Researcher: The binder covers a patch of strands and adjoining loops on a Robiginitalea protein containing a secretion system C-terminal sorting domain. It is a nanobody, numbered sequentially rather than by an antibody scheme.

Target: MKQIYLLLFFMGTFGLAAQQTDAVAGSGEARIRLHPNPATANVVYIESDSAAPKTVRVYDLFGKVVLERRLSGDALAIDLLVPGVYMVRVEQKGRYATKKLVVR

Starting nanobody: QVQLAETGGGLVQPGGARTLSCAASESISRFFLIGWYRQAPGKPRELVAEIFLFGKKIYGDSLKGRFTISRDNAANTVNLQMNNLAPEDTALYYCNAEELTEDDVDSYWGQGTQVTVSS

Predicted structure:
Amino acid sequence: MKQIYLLLFFMGTFGLAAQQTDAVAGSGEARIRLHPNPATANVVYIESDSAAPKTVRVYDLFGKVVLERRLSGDALAIDLLVPGVYMVRVEQKGRYATKKLVVR
Amino acid sequence: QVQLAETGGGLVQPGGARTLSCAASESISRFFLIGWYRQAPGKPRELVAEIFLFGKKIYGDSLKGRFTISRDNAANTVNLQMNNLAPEDTALYYCNAEELTEDDVDSYWGQGTQVTVSS
Repeated sequence: MKQIYLLLFFMGTFGLAAQQTDAVAGSGEARIRLHPNPATANVVYIESDSAAPKTVRVYDLFGKVVLERRLSGDALAIDLLVPGVYMVRVEQKGRYATKKLVVR
Repeated sequence: QVQLAETGGGLVQPGGARTLSCAASESISRFFLIGWYRQAPGKPRELVAEIFLFGKKIYGDSLKGRFTISRDNAANTVNLQMNNLAPEDTALYYCNAEELTEDDVDSYWGQGTQVTVSS
């Protein structure tokens, strides 16, 4: 009973009333991790709780898609990105997450 | 505290048209990105269309030409015009809004509105 309530509470109410943080931030798929961030090299890693392929789109602050990839692993090459702030949209198994990426 | 409400769903005949509307409890100018997604029974959720604050639009690959997303600042809504509907378009349609914050991105989802195209 406690385990079921904890799971339902985290999943069912995660984005609603219990979160006074920006932590509904990005998704109910809070298991997407993007690192290193800030990025100082030409690769970042997008980690999740699933081995399924990821569709990744990177947007600049003007809404231009500057990078689009389908990844079977975690590594995203970012050598084409100039320094700046980007949004990284990740889709995996019909679940979506968006992360801020700072490239230096 | 952001709430999104979808309207405009319902039953429609094949070949018909519908406009879905996403109303936000906050100004839609607060969100860098607002989009429509859909999920049919037994299938993964998929992007239908999204619109950036400055008007750039992106459509899902299988939906080009039949669907149009638009922003209505006066009504504070983001709308999805759907034309030439087919049974394959039957799904629960969700609004998503995203805000760039100091630390990351905040994402908000509506409860969805059902569109059913009769066979």

What does that patch offer?

Modeller: The target's strands present Tyr59, Met87, Arg89, Tyr96, Thr98, Lys99 and Lys100, with Leu61 and Gly63 in a nearby loop. All structures and binding outcomes here are computational predictions, and none has been measured. Each variant is compared with the parent sequence, the best design so far.

Researcher: In the binder's CDR2, Phe52 rests against target Tyr59 and Gly63. What does F52W do?

Modeller: Predicted affinity decreases. Tryptophan also reaches target Met87, but the pose shifts, and hydrogen bonds from binder Leu47 and Glu50 disappear. The larger ring may fit poorly.

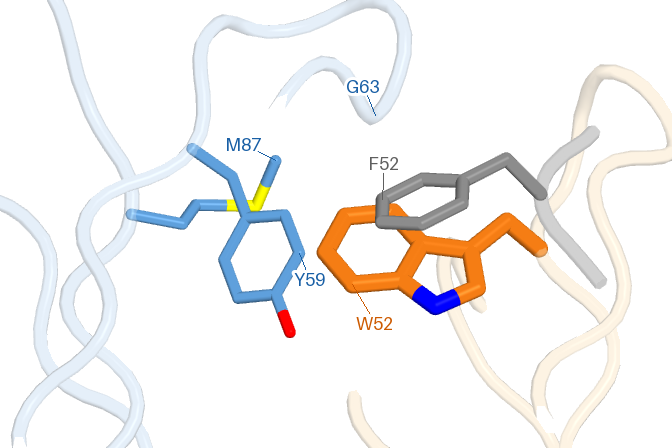
F52W beside Tyr59, Gly63 and Met87, with the old side chain gray, the new one orange and target residues blue. Each close-up shows one of several predicted models, with close polar atoms joined by dashes; the discussion ignores those that don't recur across predictions.

Researcher: And V105T, where the CDR3 valine lies against target Thr98 and Lys100?

Modeller: The modelled interface deteriorates. Threonine adds a hydrogen bond to the Thr98 backbone and contact with Lys99 in a shifted pose. Partly burying its hydroxyl may cost more than that bond returns.

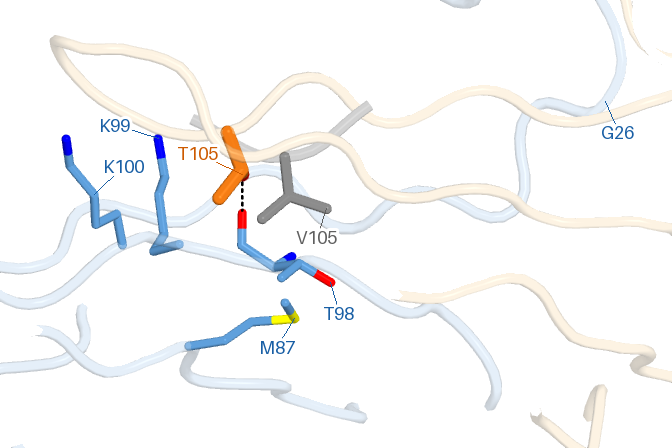
V105T with target Thr98, Lys99 and Lys100.

Researcher: Ser107 in CDR3 only grazes target Val24. How does S107N fare?

Modeller: It lowers predicted affinity. The pose moves and asparagine brushes target Glu29 instead, which does little to explain the loss.

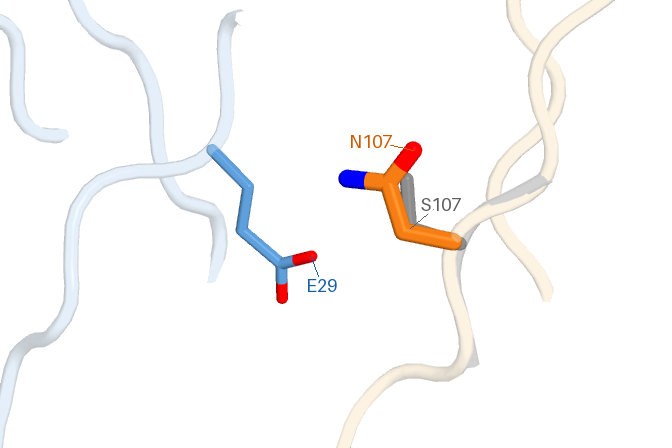
S107N near target Glu29, with the old binder laid onto the new pose.

Researcher: Glu50 in CDR2 makes a salt bridge with target Arg89 and a hydrogen bond to Tyr59. What about E50L?

Modeller: Predicted affinity increases, and this becomes the parent sequence. In a shifted pose, Leu50 and binder Leu33 pack against Arg89, while binder Leu47 packs against target Tyr96. Arginine has a long hydrocarbon stem, and with binder Glu98 already pairing with its charge, nonpolar cover may be worth more than another acid.

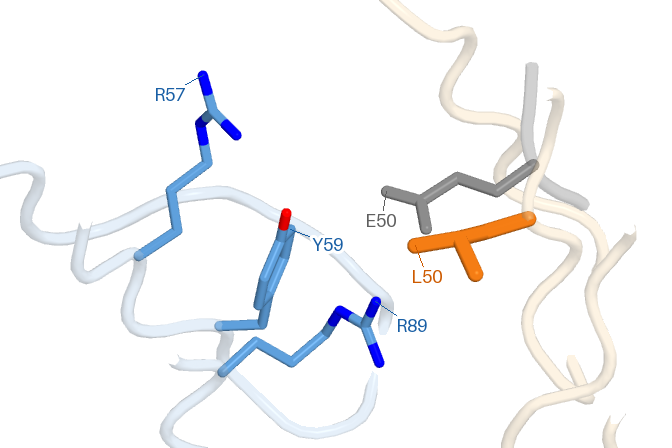
E50L with target Arg57, Tyr59 and Arg89.

Researcher: Ser107 now sits at the edge of target Glu29. What happens with S107H?

Modeller: The modelled interface deteriorates sharply. Histidine skims target Ala97 and Thr98, and binder Leu50 loses its packing on Arg89. Added bulk may disturb how the binder sits.

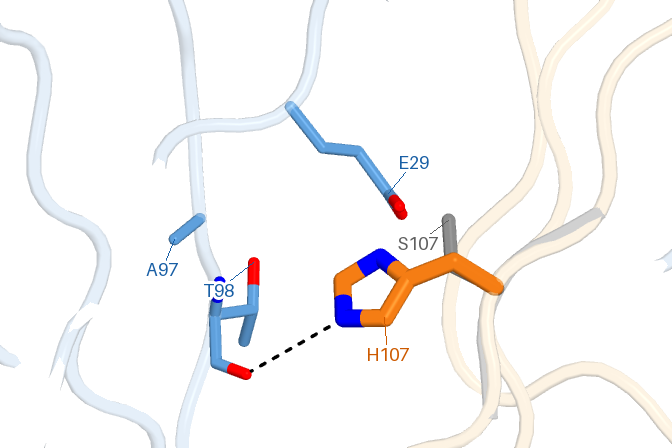
S107H near target Glu29, Ala97 and Thr98, with the old binder laid onto the new pose.

Researcher: What of D103N, at a CDR3 aspartate that hardly reaches target Lys100?

Modeller: Predicted affinity is essentially unchanged, so Asp103 stays. Asparagine is just as peripheral, suggesting this charge matters little.

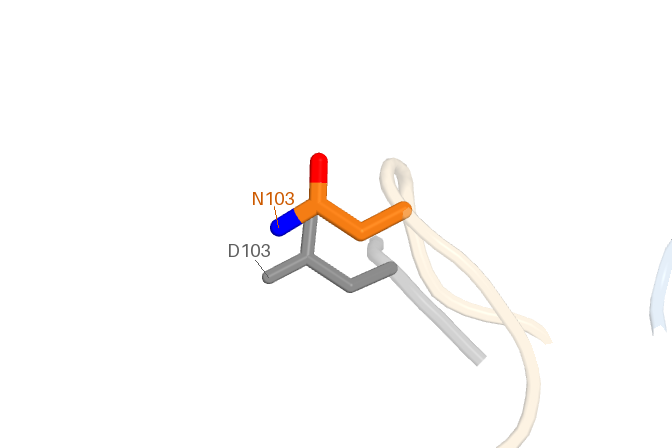
D103N, with no target residue close enough to be drawn.

Researcher: Take L50E+S107Q. The leucine packs against target Arg89, and the serine grazes Glu29.

Modeller: There is a large decrease in predicted affinity. The salt bridge to Arg89 returns, but binder Leu33, Leu47 and Val105 lose packing, and Gln107 makes only glancing contacts. Glutamate already fared worse at position 50, though glutamine may share the blame.

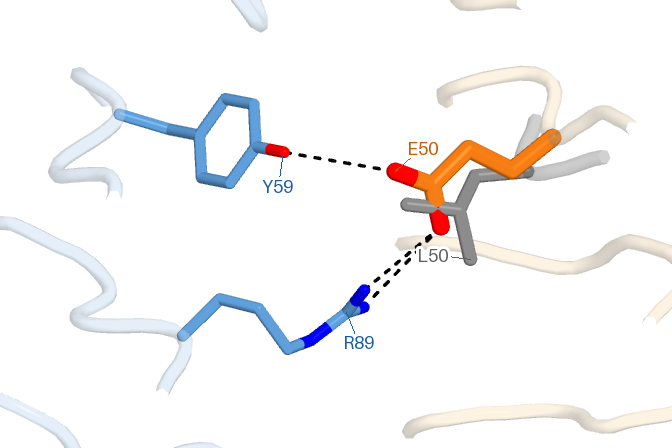
L50E with target Tyr59 and Arg89.

Researcher: Phe52 currently contacts target Tyr59, Gly63 and Met87. How about F52I?

Modeller: The modelled interface deteriorates badly. Isoleucine misses Met87, and although binder Leu53 gains target Leu61, Leu47 loses its hold on Tyr96 and Leu50 on Arg89. A flat ring of phenylalanine's size seems to support the neighbouring contacts.

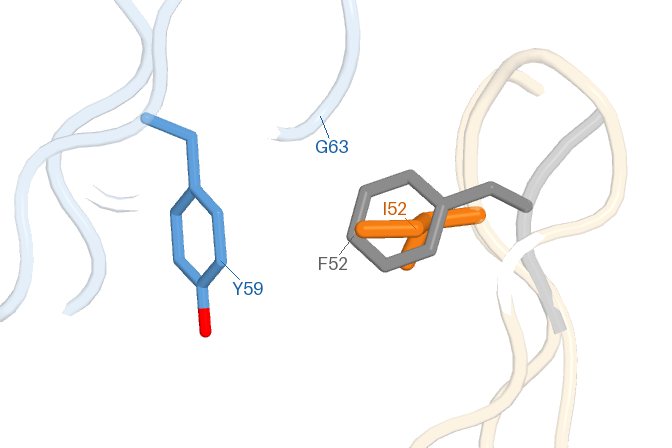
F52I beside target Tyr59 and Gly63, with the old binder laid onto the new pose.

Researcher: Thr101 in CDR3 hydrogen-bonds through its backbone to target Lys100. Does T101Q matter?

Modeller: Predicted affinity holds about level, and the parent sequence stands. Glutamine keeps that bond, presumably because it needs no particular side chain, although binder Asp104 loses some contact with target Lys99 and Lys100.

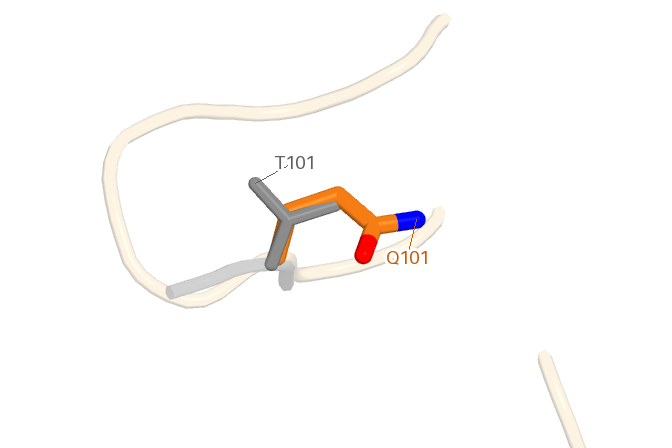
T101Q, with no target residue near enough to be drawn.

Researcher: Ile58 in CDR2 lies against target Tyr59, while Glu98 in CDR3 forms a salt bridge with Arg89 and a hydrogen bond with Thr98. What does I58L+E98W give?

Modeller: A steep decrease in predicted affinity. The binder adopts a different pose, with Leu58 still on Tyr59 and Trp98 against target Met87, Lys99 and Lys100. Replacing a polar contact with a bulky ring is a plausible cause, but the two changes cannot be separated.

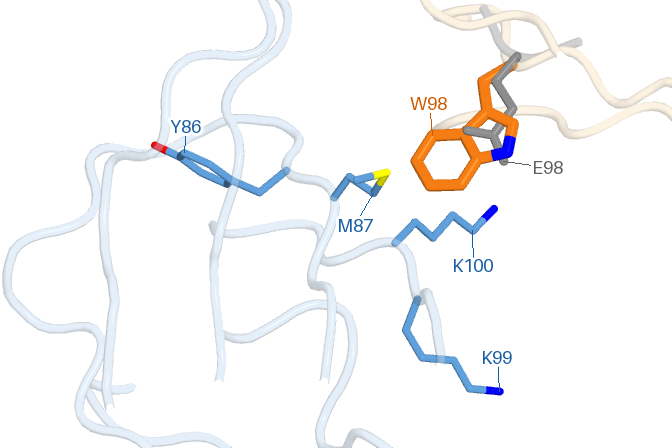
E98W with target Met87, Lys99 and Lys100, the old binder laid onto the new pose.

Researcher: And F52T, replacing the ring that meets target Tyr59, Gly63 and Met87?

Modeller: The modelled interface deteriorates severely. No reliable binding arrangement emerges, so new contacts cannot be read. Small, polar threonine probably cannot fill the ring's place.

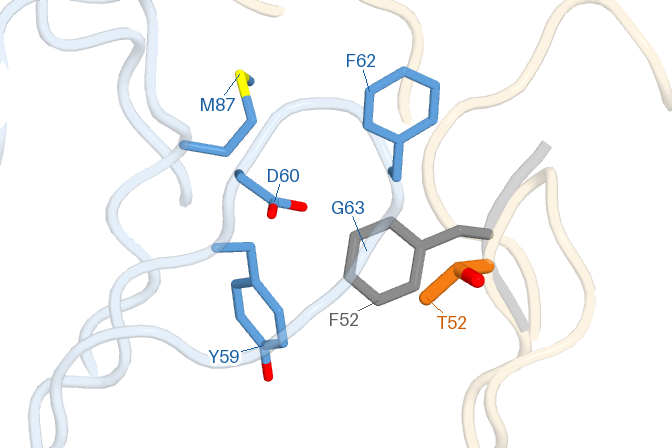
F52T with target Tyr59, Gly63 and Met87.

Researcher: What does S107F do to the serine's faint contact with target Glu29?

Modeller: Predicted affinity decreases greatly. Phenylalanine packs against Glu29 and Thr98, but binder Leu50 comes off Arg89, as it does with histidine. Every replacement here is larger than serine and every such variant fares worse, suggesting a need to stay small.

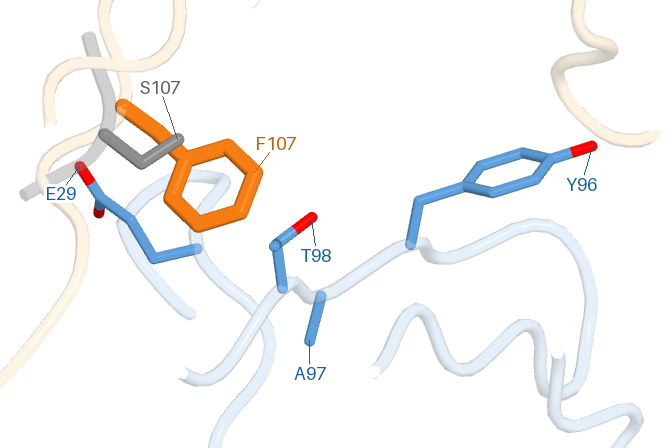
S107F with target Glu29, Tyr96, Ala97 and Thr98.

Researcher: Leu100 in CDR3 lies along target Lys100. How does L100F compare?

Modeller: The modelled interface is about as good, so leucine remains. The ring adds target Leu61 and Met87, while binder Asp104 loses its hydrogen bond to the Lys100 backbone. Gains and losses may cancel.

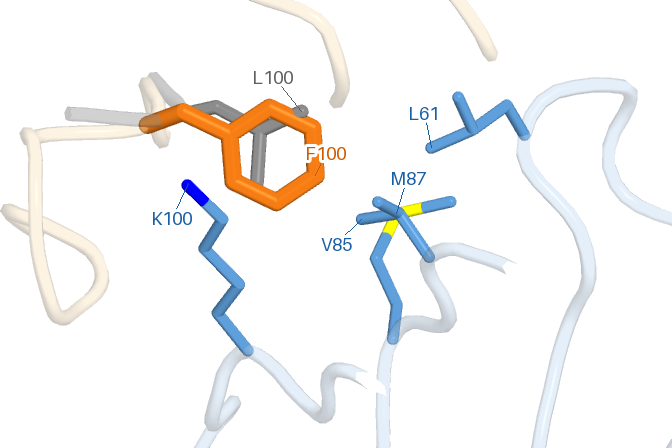
L100F with target Leu61, Met87 and Lys100.

Researcher: Phe32 in CDR1 rests on target Met87, and Leu50 on Arg89. What about F32W+L50F?

Modeller: Predicted affinity decreases markedly. Trp32 keeps Met87, but Phe50 scarcely reaches Arg89. Binder Leu47 loses its hydrogen bond to target Tyr96, and Ile58 its packing on Tyr59. Either larger ring, or both, may crowd the interface.

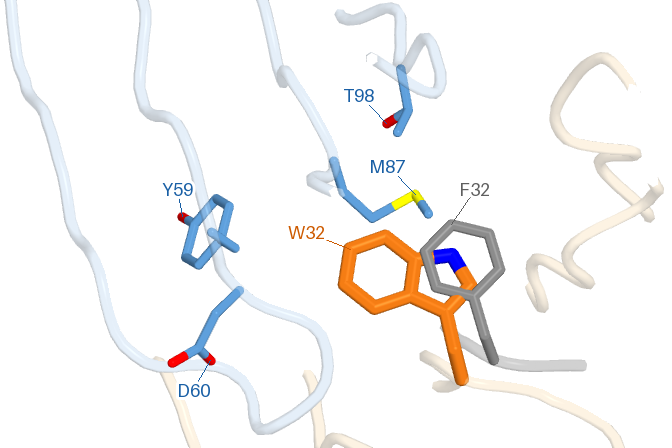
F32W with target Tyr59, Met87 and Thr98.

Researcher: And F32L, at that same contact with target Met87?

Modeller: The modelled interface improves, and the change joins the parent sequence. Leucine keeps the contact, and neighbouring binder Leu33 now reaches Met87 too. The smaller side chain probably lets CDR1 settle around the methionine.

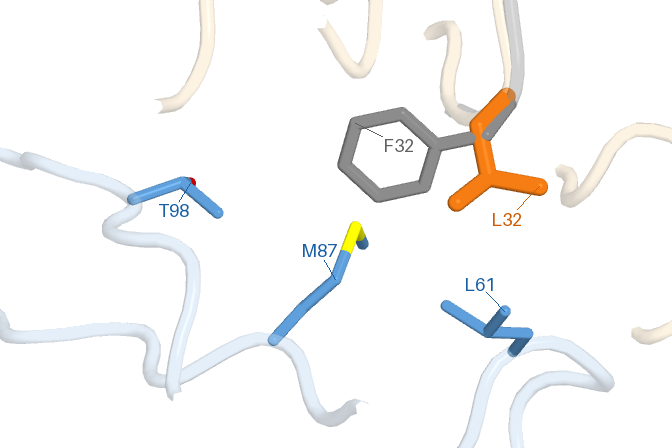
F32L with target Leu61, Met87 and Thr98.

Researcher: Ile58 now only skims target Tyr59 and Gly63, while Glu98 still bonds with Arg89 and Thr98. What does I58Y+E98D do?

Modeller: Predicted affinity increases, and both changes are kept. Tyr58 packs against target Tyr59, Gly63 and Val65, and hydrogen-bonds to the backbone of the latter two. Asp98 bonds to and packs against Thr98 but lacks the salt bridge, and binder Phe52 loses contact with target Phe62. Tyrosine's ring and hydroxyl plausibly suit that loop, though neither change can be credited alone.

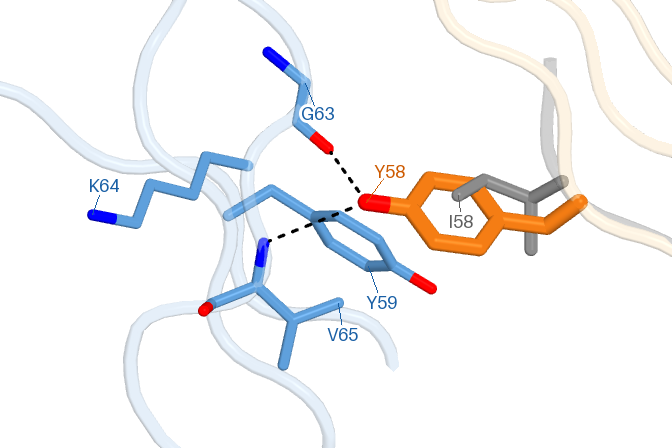
I58Y with target Tyr59, Gly63, Lys64 and Val65.

Researcher: Which design comes out best overall?

Modeller: The one carrying F32L+E50L+I58Y+E98D. Its modelled interface is confidently predicted and far better than the starting one.

Final nanobody: QVQLAETGGGLVQPGGARTLSCAASESISRFLLIGWYRQAPGKPRELVALIFLFGKKYYGDSLKGRFTISRDNAANTVNLQMNNLAPEDTALYYCNADELTEDDVDSYWGQGTQVTVSS

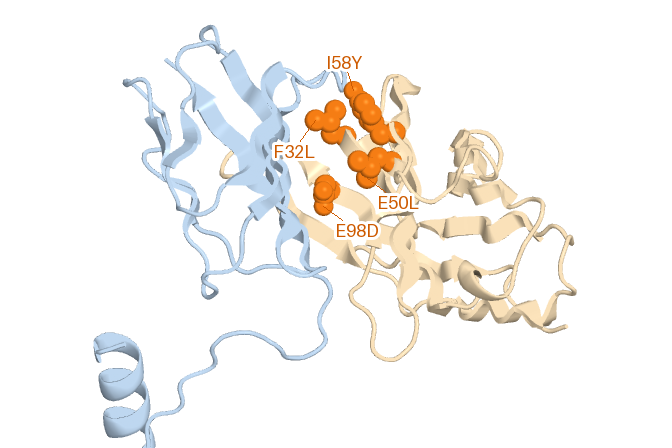
The final complex, with the target pale blue, the binder pale orange and side chains that differ from the start as orange spheres.

Researcher: What does this target want from a binder?

Modeller: The predictions favor moderately sized nonpolar side chains over target Met87 and Arg89, supplied by binder Leu32, Leu33 and Leu50. Framework Tyr37 and Leu47 hold Arg89 and Tyr96. Around target Tyr59 and Gly63, they favor phenylalanine at binder position 52 and, as a pair with Asp98 on target Thr98, tyrosine at 58.

Along target Lys99 and Lys100, the favored CDR3 offers backbone hydrogen bonds from positions 101 and 102, a salt bridge from Asp104, and nonpolar packing from 100 and 105. Positions 100, 101 and 103 tolerate the changes tried.

The predictions argue against replacing Phe52, enlarging Ser107, and placing threonine at 105 or glutamate at 50. Large rings at 32, 50 and 98 are suspect, though seen only in combinations. An added contact or salt bridge appears to help only when the surrounding fit survives.